Side-chain edits to a helical minibinder against a thiamine-binding domain protein

The target was a thiamine-binding protein domain-containing protein from Actinomycetota, and the sequence used may represent a single domain. The binding site spanned a face of beta strands and the neighbouring loops.

Target sequence: MSRVRLEFTVEPFVDAQPGEHVLAAWRAVEGRGYTLSRGPFSSEAVVSAGEAPSLIQEVLRAALWGGATHVSFQVDVLDGDTP

Starting binder, 63 residues: GKEKISEEDLREIRQRIRAIRREMRRRLEESGWFSEEEIEEILKLLDEIFYEKFKEALKLLRR

Modelled complex:
């Protein structure tokens, strides 16, 4: 099963406490049981390639409904890359 | 005053930092010297260094 690293950003950037646009996006990822890395410049998770398209749609929808004014995604294929 | 930057400028700075981080991860993985956990720790330290600079950029943000 192929995996991808899904990285996303949600703006506006809020330094102190994330707004609903960010929290909703995070909940979409965690609601599917993925481990979310919450960095200062982006959020990311390793997810199955099969689930990535629908997860991206859900993250985008959640972020926009939460008030996002800009959303970006970066997807890197990790196929065959196991420890 | 200092020069102000736009939201688009801030986004470009953030994107540049992310690109550097992505390249660093790739190089660390290819080296074979570090476990995945060690790579994540190194990247976290890089995040802390860049974040201090990013906060300076935030102060210049024009509304």
């Amino acid at each position: 099963m192929s995996r991808v690293r899904l990285e996303f950003t949600v703006e506006p950037f809020v330094d102190a406490q994330p707004g609903e646009h960010v929290l909703a996006a995070w909940r979409a990822v965690e609601g599917r049981g993925y481990t979310l890395s919450r960095g200062p410049f982006s959020s990311e998770a390793v997810v199955s390639a099969g689930e990535a398209p629908s997860l991206i749609q859900e993250v985008l929808r959640a972020a926009l409904w939460g008030g996002a004014t800009h959303v970006s995604f970066q997807v890197d294929v990790l196929d065959g890359d196991t420890p | 005053g200092k020069e102000k930057i736009s939201e688009e400028d801030l986004r470009e700075i953030r994107q540049r930092i992310r690109a550097i981080r992505r390249e660093m991860r790739r190089r660390l993985e290819e080296s074979g010297w570090f476990s995945e956990e060690e790579i994540e720790e190194i990247l976290k330290l890089l995040d802390e260094i860049f974040y201090e600079k990013f906060k300076e950029a935030l102060k210049l943000l024009r509304r």

On the target, the strands presented charged and polar residues, including Arg5, Glu7, Thr9, Glu11, Glu44, His70 and Ser72, while the loops supplied Phe13, Asp15, Pro40, Phe41 and Ser42. The binder met this surface with two helices. Each trial edited the best binder so far, called the template, and was compared with it. All complexes were modelled, and every binding outcome was a prediction drawn from them, not a measurement.

The first trial changed Arg11 to Glu and Arg14 to Val in the first helix. Arg11 had formed a salt bridge with target Glu11 and a hydrogen bond with His70, while Arg14 had lain against target Thr9 and Phe41 and hydrogen-bonded to the Phe41 backbone. The pair was predicted to weaken binding greatly, and no reliable complex emerged. Glutamate would probably repel target Glu11, and the valine side chain cannot donate a hydrogen bond.

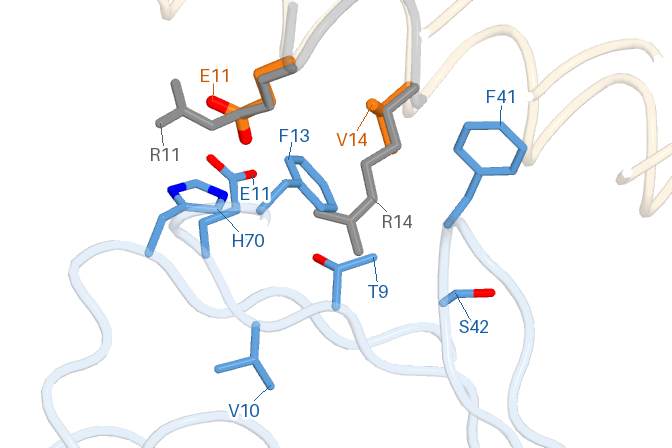
Arg11 to Glu and Arg14 to Val near target Thr9, Glu11, Phe41 and His70, with old side chains gray, new ones orange and target residues blue. Throughout, dashed lines are the polar contacts of just the one model drawn; the text goes by what most predictions agree on, which may be fewer bonds.

The second trial changed Arg22 to Ile and Arg25 to Phe. These arginines had formed salt bridges with target Glu7 and Glu44, respectively, and Arg25 had also rested against the like-charged target Arg5. The calculation strongly disfavored the edits and left the pose uncertain. Hydrophobic side chains presumably could not replace charge pairing on this polar surface.

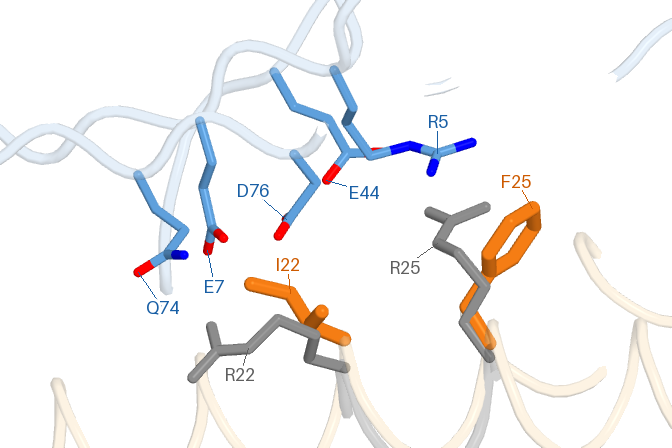
Arg22 to Ile and Arg25 to Phe, overlaid on the template's pose, near target Arg5, Glu7 and Glu44.

Arg18 to Tyr and Arg25 to Ala came next. Arg18 had paired with target Glu7 and touched Thr9, Phe41 and Ser42, and Arg25 had paired with target Glu44. Affinity was expected to fall sharply, and the binder could not be placed with confidence. The ring may have fitted poorly, or the Glu44 salt bridge may again have been missed.

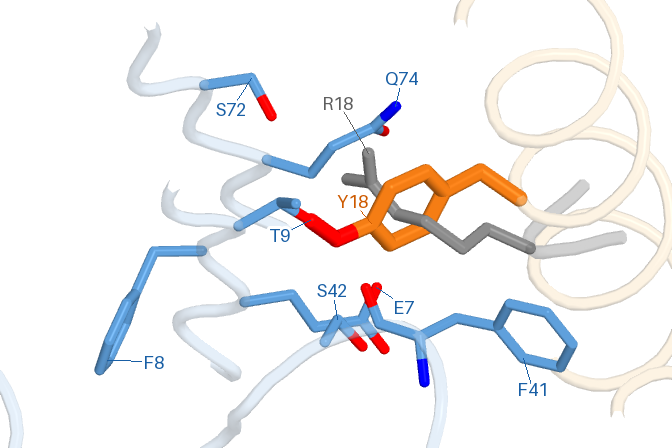
Arg18 to Tyr near target Glu7, Thr9, Phe41 and Ser42.

The fourth trial combined Arg14 to Gln with Phe54 to Tyr in the second helix. Both original residues had contacted target Phe41, and Phe54 had also touched Phe13. The combination was computed to be unfavorable, without a dependable pose. Glutamine may have been too short to reach the target backbone, and tyrosine added a hydroxyl to a nonpolar contact.

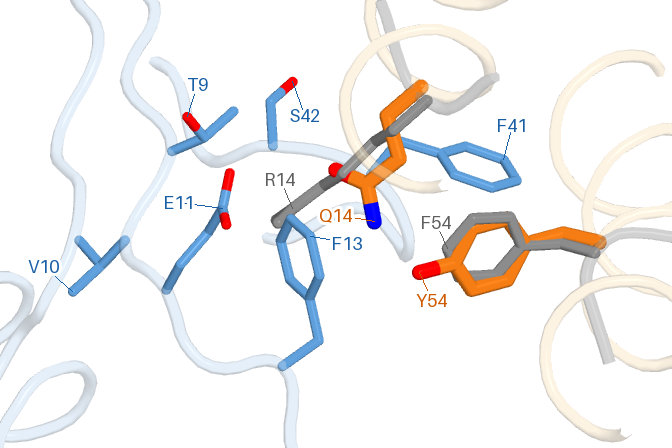
Arg14 to Gln and Phe54 to Tyr near target Thr9, Phe13 and Phe41.

The same neighbours of target Phe41 were then edited as Arg14 to Lys and Phe54 to Lys. Binding was predicted to weaken, and the arrangement was again unresolved. Lysine kept the charge at position 14 but lacked arginine's flat hydrogen-bonding head, and at position 54 it replaced an aromatic ring with a charge. Either could have been responsible.

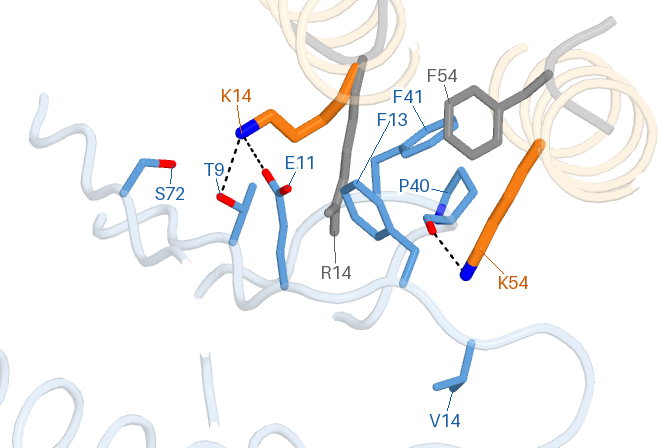
Arg14 to Lys and Phe54 to Lys near target Thr9, Phe13 and Phe41.

The sixth trial changed Asp47 to Arg and Leu58 to Asn in the second helix. Asp47 had touched target Pro40, and Leu58 had rested on target Phe13 and Asp15. The edits were expected to reduce affinity substantially and gave no trustworthy pose. Arginine may have crowded the proline, while polar asparagine was probably a poorer cover for Phe13.

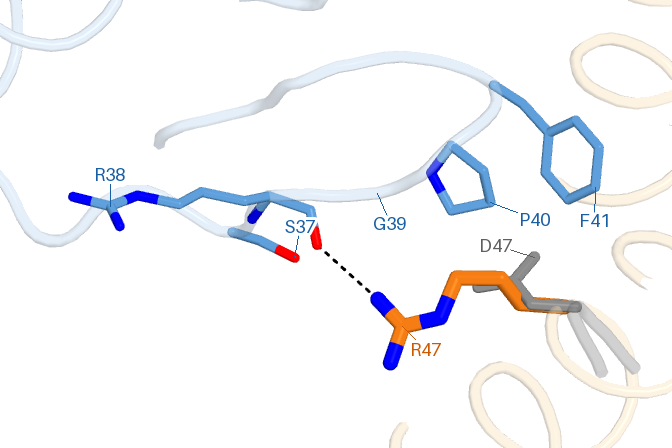
Asp47 to Arg near target Arg38, Pro40 and Phe41.

In the seventh trial, Arg14 to Asp accompanied Arg22 to Lys, at the residues that had bonded to the target's Phe41 backbone and Glu7, respectively. The result was computed to be highly unfavorable, with no settled placement. Aspartate could not donate the backbone hydrogen bond and brought negative charge toward an acidic surface, making it the likelier cause.

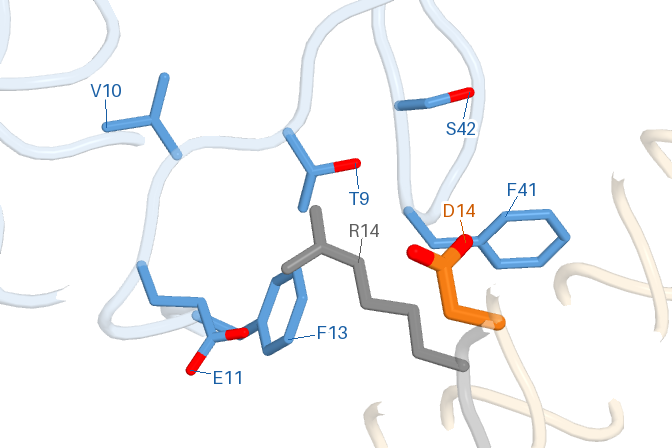
Arg14 to Asp near target Thr9, Glu11 and Phe41.

The eighth trial changed Arg21 to Gln and Glu36 to Lys. Arg21 had only grazed target Glu44, and Glu36, early in the second helix, had no consistent partner. The calculation strongly disfavored the pair and yielded no reliable complex. Such sparse contacts did not explain the result.

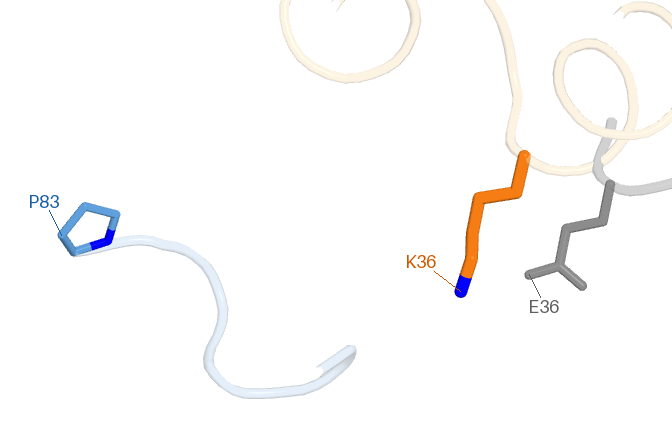
Glu36 to Lys near target Pro83.

Arg21 to Ile was then paired with Phe50 to Tyr. Arg21 had sat at the edge of target Glu44, and Phe50 against target Phe41. These edits were predicted to weaken binding, and the pose was uncertain. Lost charge attraction or a hydroxyl beside the target ring could have contributed.

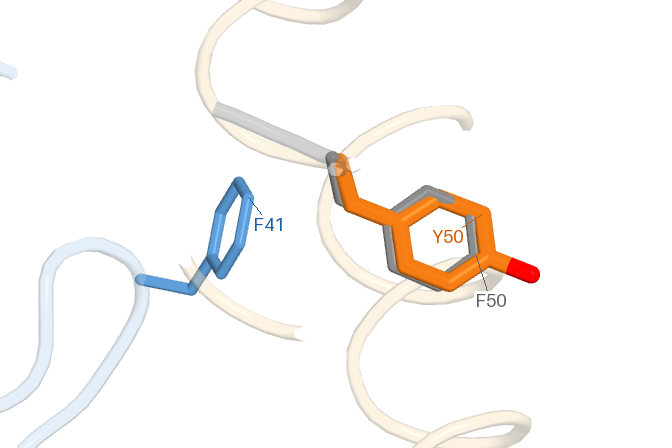
Phe50 to Tyr near target Phe41.

The tenth trial changed Arg21 to Leu and Arg22 to Lys, which had faced target Glu44 and Glu7, respectively. A large reduction in affinity was expected, and no convincing complex formed. Every replacement of Arg21 had removed its charge, suggesting that it mattered more than its slight contact implied, although it was never edited alone.

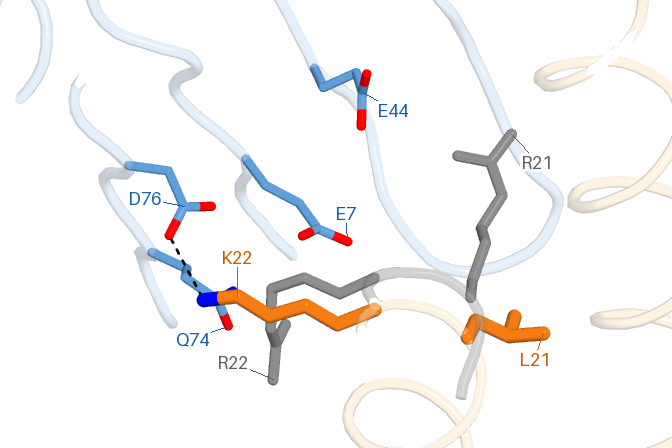
Arg21 to Leu and Arg22 to Lys near target Glu7, Glu44 and Gln74.

The eleventh trial changed Glu29 to Tyr, late in the first helix, and Glu36 to Pro. Glu29 had brushed target Arg5, and Glu36 had made no lasting contact. The pair was favored by the calculation and became the template. Tyr29 lay against target Thr82 and Pro36 against target Pro83, while binder Arg14 gained contact with target Phe13. The new rings probably extended the interface onto the target's C-terminal tail, and proline may also have suited the start of a helix.

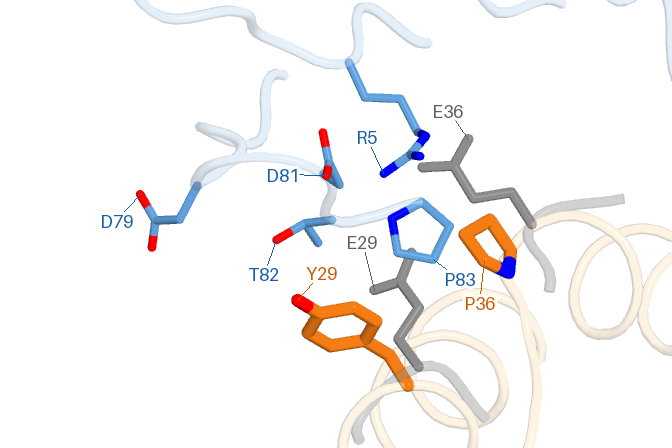
Glu29 to Tyr and Glu36 to Pro near target Arg5, Thr82 and Pro83.

The twelfth trial changed Arg18 to Leu and Lys55 to Arg. Arg18 had formed a salt bridge with target Glu7 and touched Thr9, Phe41 and Ser42, whereas Lys55 had no regular partner. The edits were predicted to strengthen binding greatly, and both were carried forward. Leu18 kept only the Phe41 and Ser42 contacts, binder Gln15 gained hydrogen bonds to target Thr9 and Ser72, and Arg55 remained unengaged. A compact hydrophobic residue plausibly suited Phe41 and left room for Gln15, though its effect was not separated from that of Arg55.

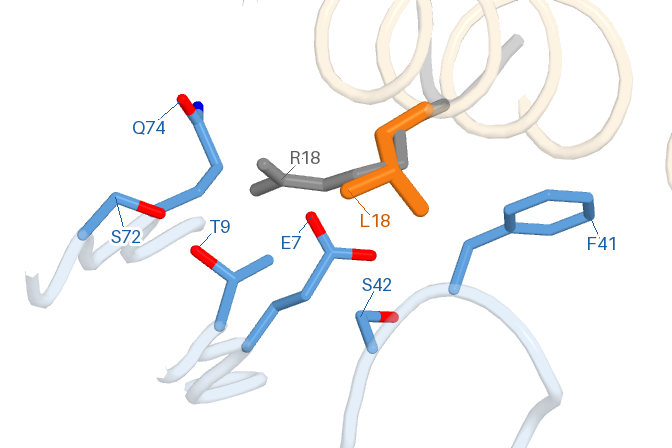
Arg18 to Leu near target Glu7, Thr9, Phe41, Ser42 and Ser72.

Phe50 to Arg and Phe54 to Val followed. Both rings had contacted target Phe41, and Phe54 had also reached Phe13. This variant was computed to be highly unfavorable. Both replacements still touched Phe41, and binder Leu10 picked up target Phe13. However, Val54 did not reach Phe13, binder Leu58 left target Phe13 and Asp15, and binder Tyr51 lost its hydrogen bond to Asp15. The rings had apparently helped seat the second helix.

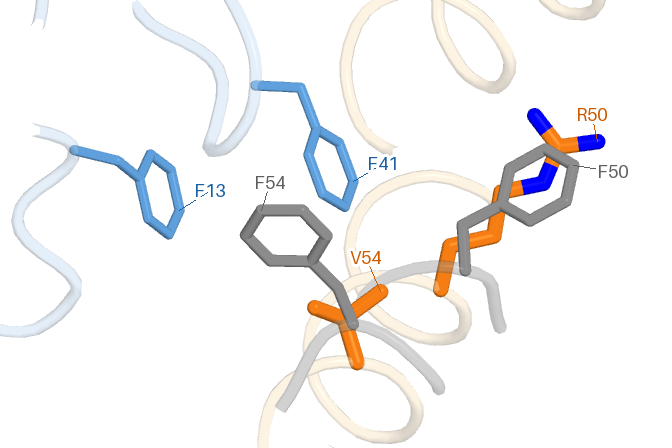
Phe50 to Arg and Phe54 to Val near target Phe13 and Phe41.

The fourteenth trial changed Trp33 to Glu in the connecting loop and Glu48 to Ala in the second helix. Neither had engaged the target consistently. The pair was expected to enhance affinity and joined the template. Neither new residue engaged it either, and binder Gln15 lost its hydrogen bond to target Thr9, so the contacts did not account for the gain. An effect on the binder's own fold was possible, since alanine favors helices.

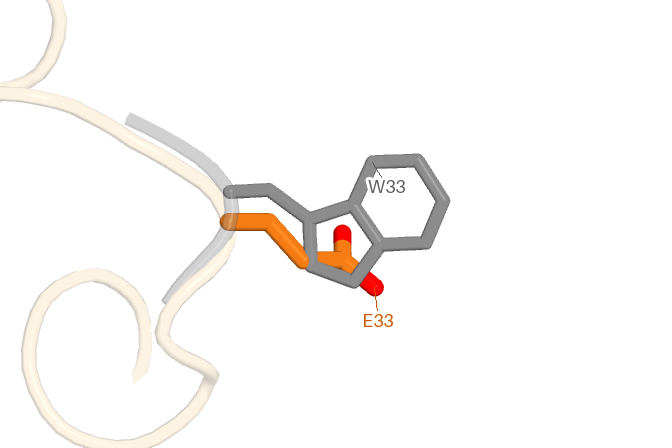
Trp33 to Glu, with no target residue close enough to be drawn.

The fifteenth trial changed Pro36 to Val and Phe54 to Ser. Pro36 had touched target Pro83, and Phe54 had spanned target Phe13 and Phe41. The calculation strongly disfavored the combination. Val36 retained Pro83, but Ser54 scarcely reached Phe41. Binder Arg14 lost its backbone hydrogen bond and Leu58 its contacts, although Arg55 gained a salt bridge with target Asp15. The missing ring seemed the likelier cause.

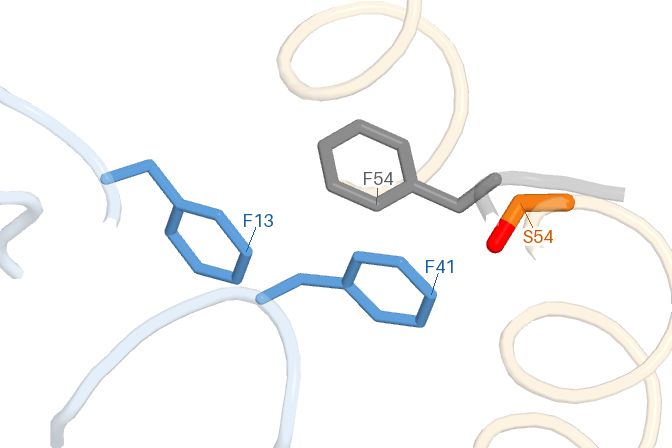
Phe54 to Ser near target Phe13 and Phe41.

Leu18 to Lys was then combined with Tyr51 to Met. Leu18 had rested on target Phe41 and Ser42, while Tyr51 had covered target Pro40 and Phe41 and hydrogen-bonded to Asp15. Binding was predicted to weaken markedly. Lys18 touched Phe41 and bonded to target Thr9 and Ser72, but binder Gln15 lost its bond to Ser72 and Arg14 its bond to the target backbone. Met51 kept only Phe41. Lysine may have displaced Gln15, while methionine lacked both the ring and the hydroxyl of tyrosine.

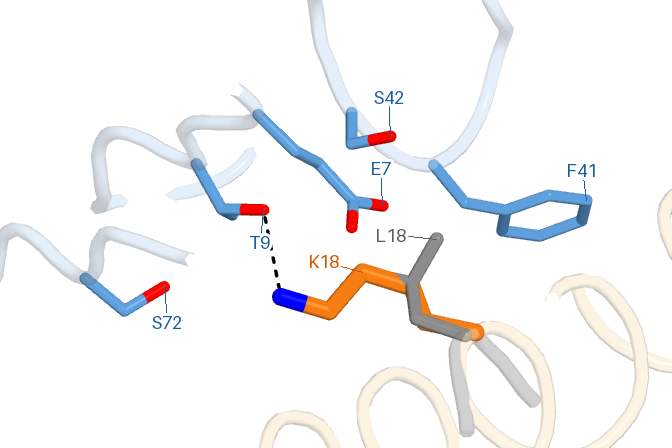
Leu18 to Lys near target Thr9, Phe41, Ser42 and Ser72.

The seventeenth trial changed Phe50 to Gly and Phe54 to Tyr, whose rings had both met target Phe41, with Phe54 also on Phe13. The edits were expected to reduce affinity. Gly50 made no lasting contact, and Tyr54 kept Phe41, but it and binder Leu58 lost Phe13. Binder Arg14 exchanged target Thr9 and the backbone hydrogen bond for a salt bridge with Glu11, and binder Tyr51 settled against target Asp15. The aromatic cluster had probably shifted, and glycine may have loosened the helix.

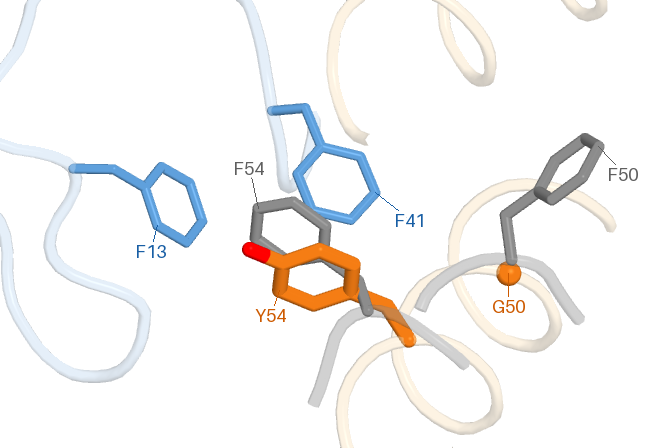
Phe50 to Gly and Phe54 to Tyr near target Phe13 and Phe41.

The best design overall came from the fourteenth trial and carried Arg18 to Leu, Glu29 to Tyr, Trp33 to Glu, Glu36 to Pro, Glu48 to Ala and Lys55 to Arg. It was predicted to bind far more strongly than the starting design, with a confidently modelled interface.

Final binder: GKEKISEEDLREIRQRILAIRREMRRRLYESGEFSPEEIEEILKLLDAIFYEKFREALKLLRR

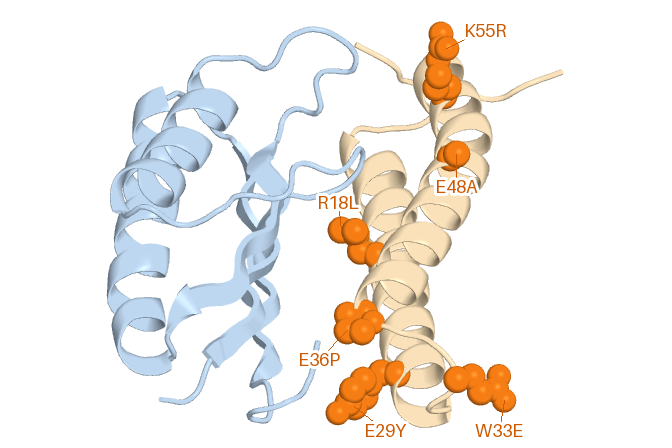
The final complex, with the target pale blue, the binder pale orange and side chains that differ from the start shown as orange spheres.

Because edits came in pairs, preferences at single positions remained inferences. The predictions favored enclosing target Phe41 with binder Ile17, Leu18, Phe50, Tyr51 and Phe54, with Phe54 and Leu58 covering target Phe13 and Tyr51 bonding to target Asp15. They also favored binder Arg14 at the Phe41 backbone and arginines facing the target's acidic strands: Arg11 at Glu11, Arg22 at Glu7, and Arg21 and Arg25 at Glu44. Binder Gln15 supplied a hydrogen bond to target Ser72, and the rings of Tyr29 and Pro36 met the target's tail at Thr82 and Pro83. The changes to avoid, by the same predictions, were acidic residues at binder positions 11 and 14, replacement of these arginines, even by lysine at 14 or 22, tyrosine or lysine at 18, and smaller, charged or hydroxyl-bearing substitutes for Phe50 and Phe54.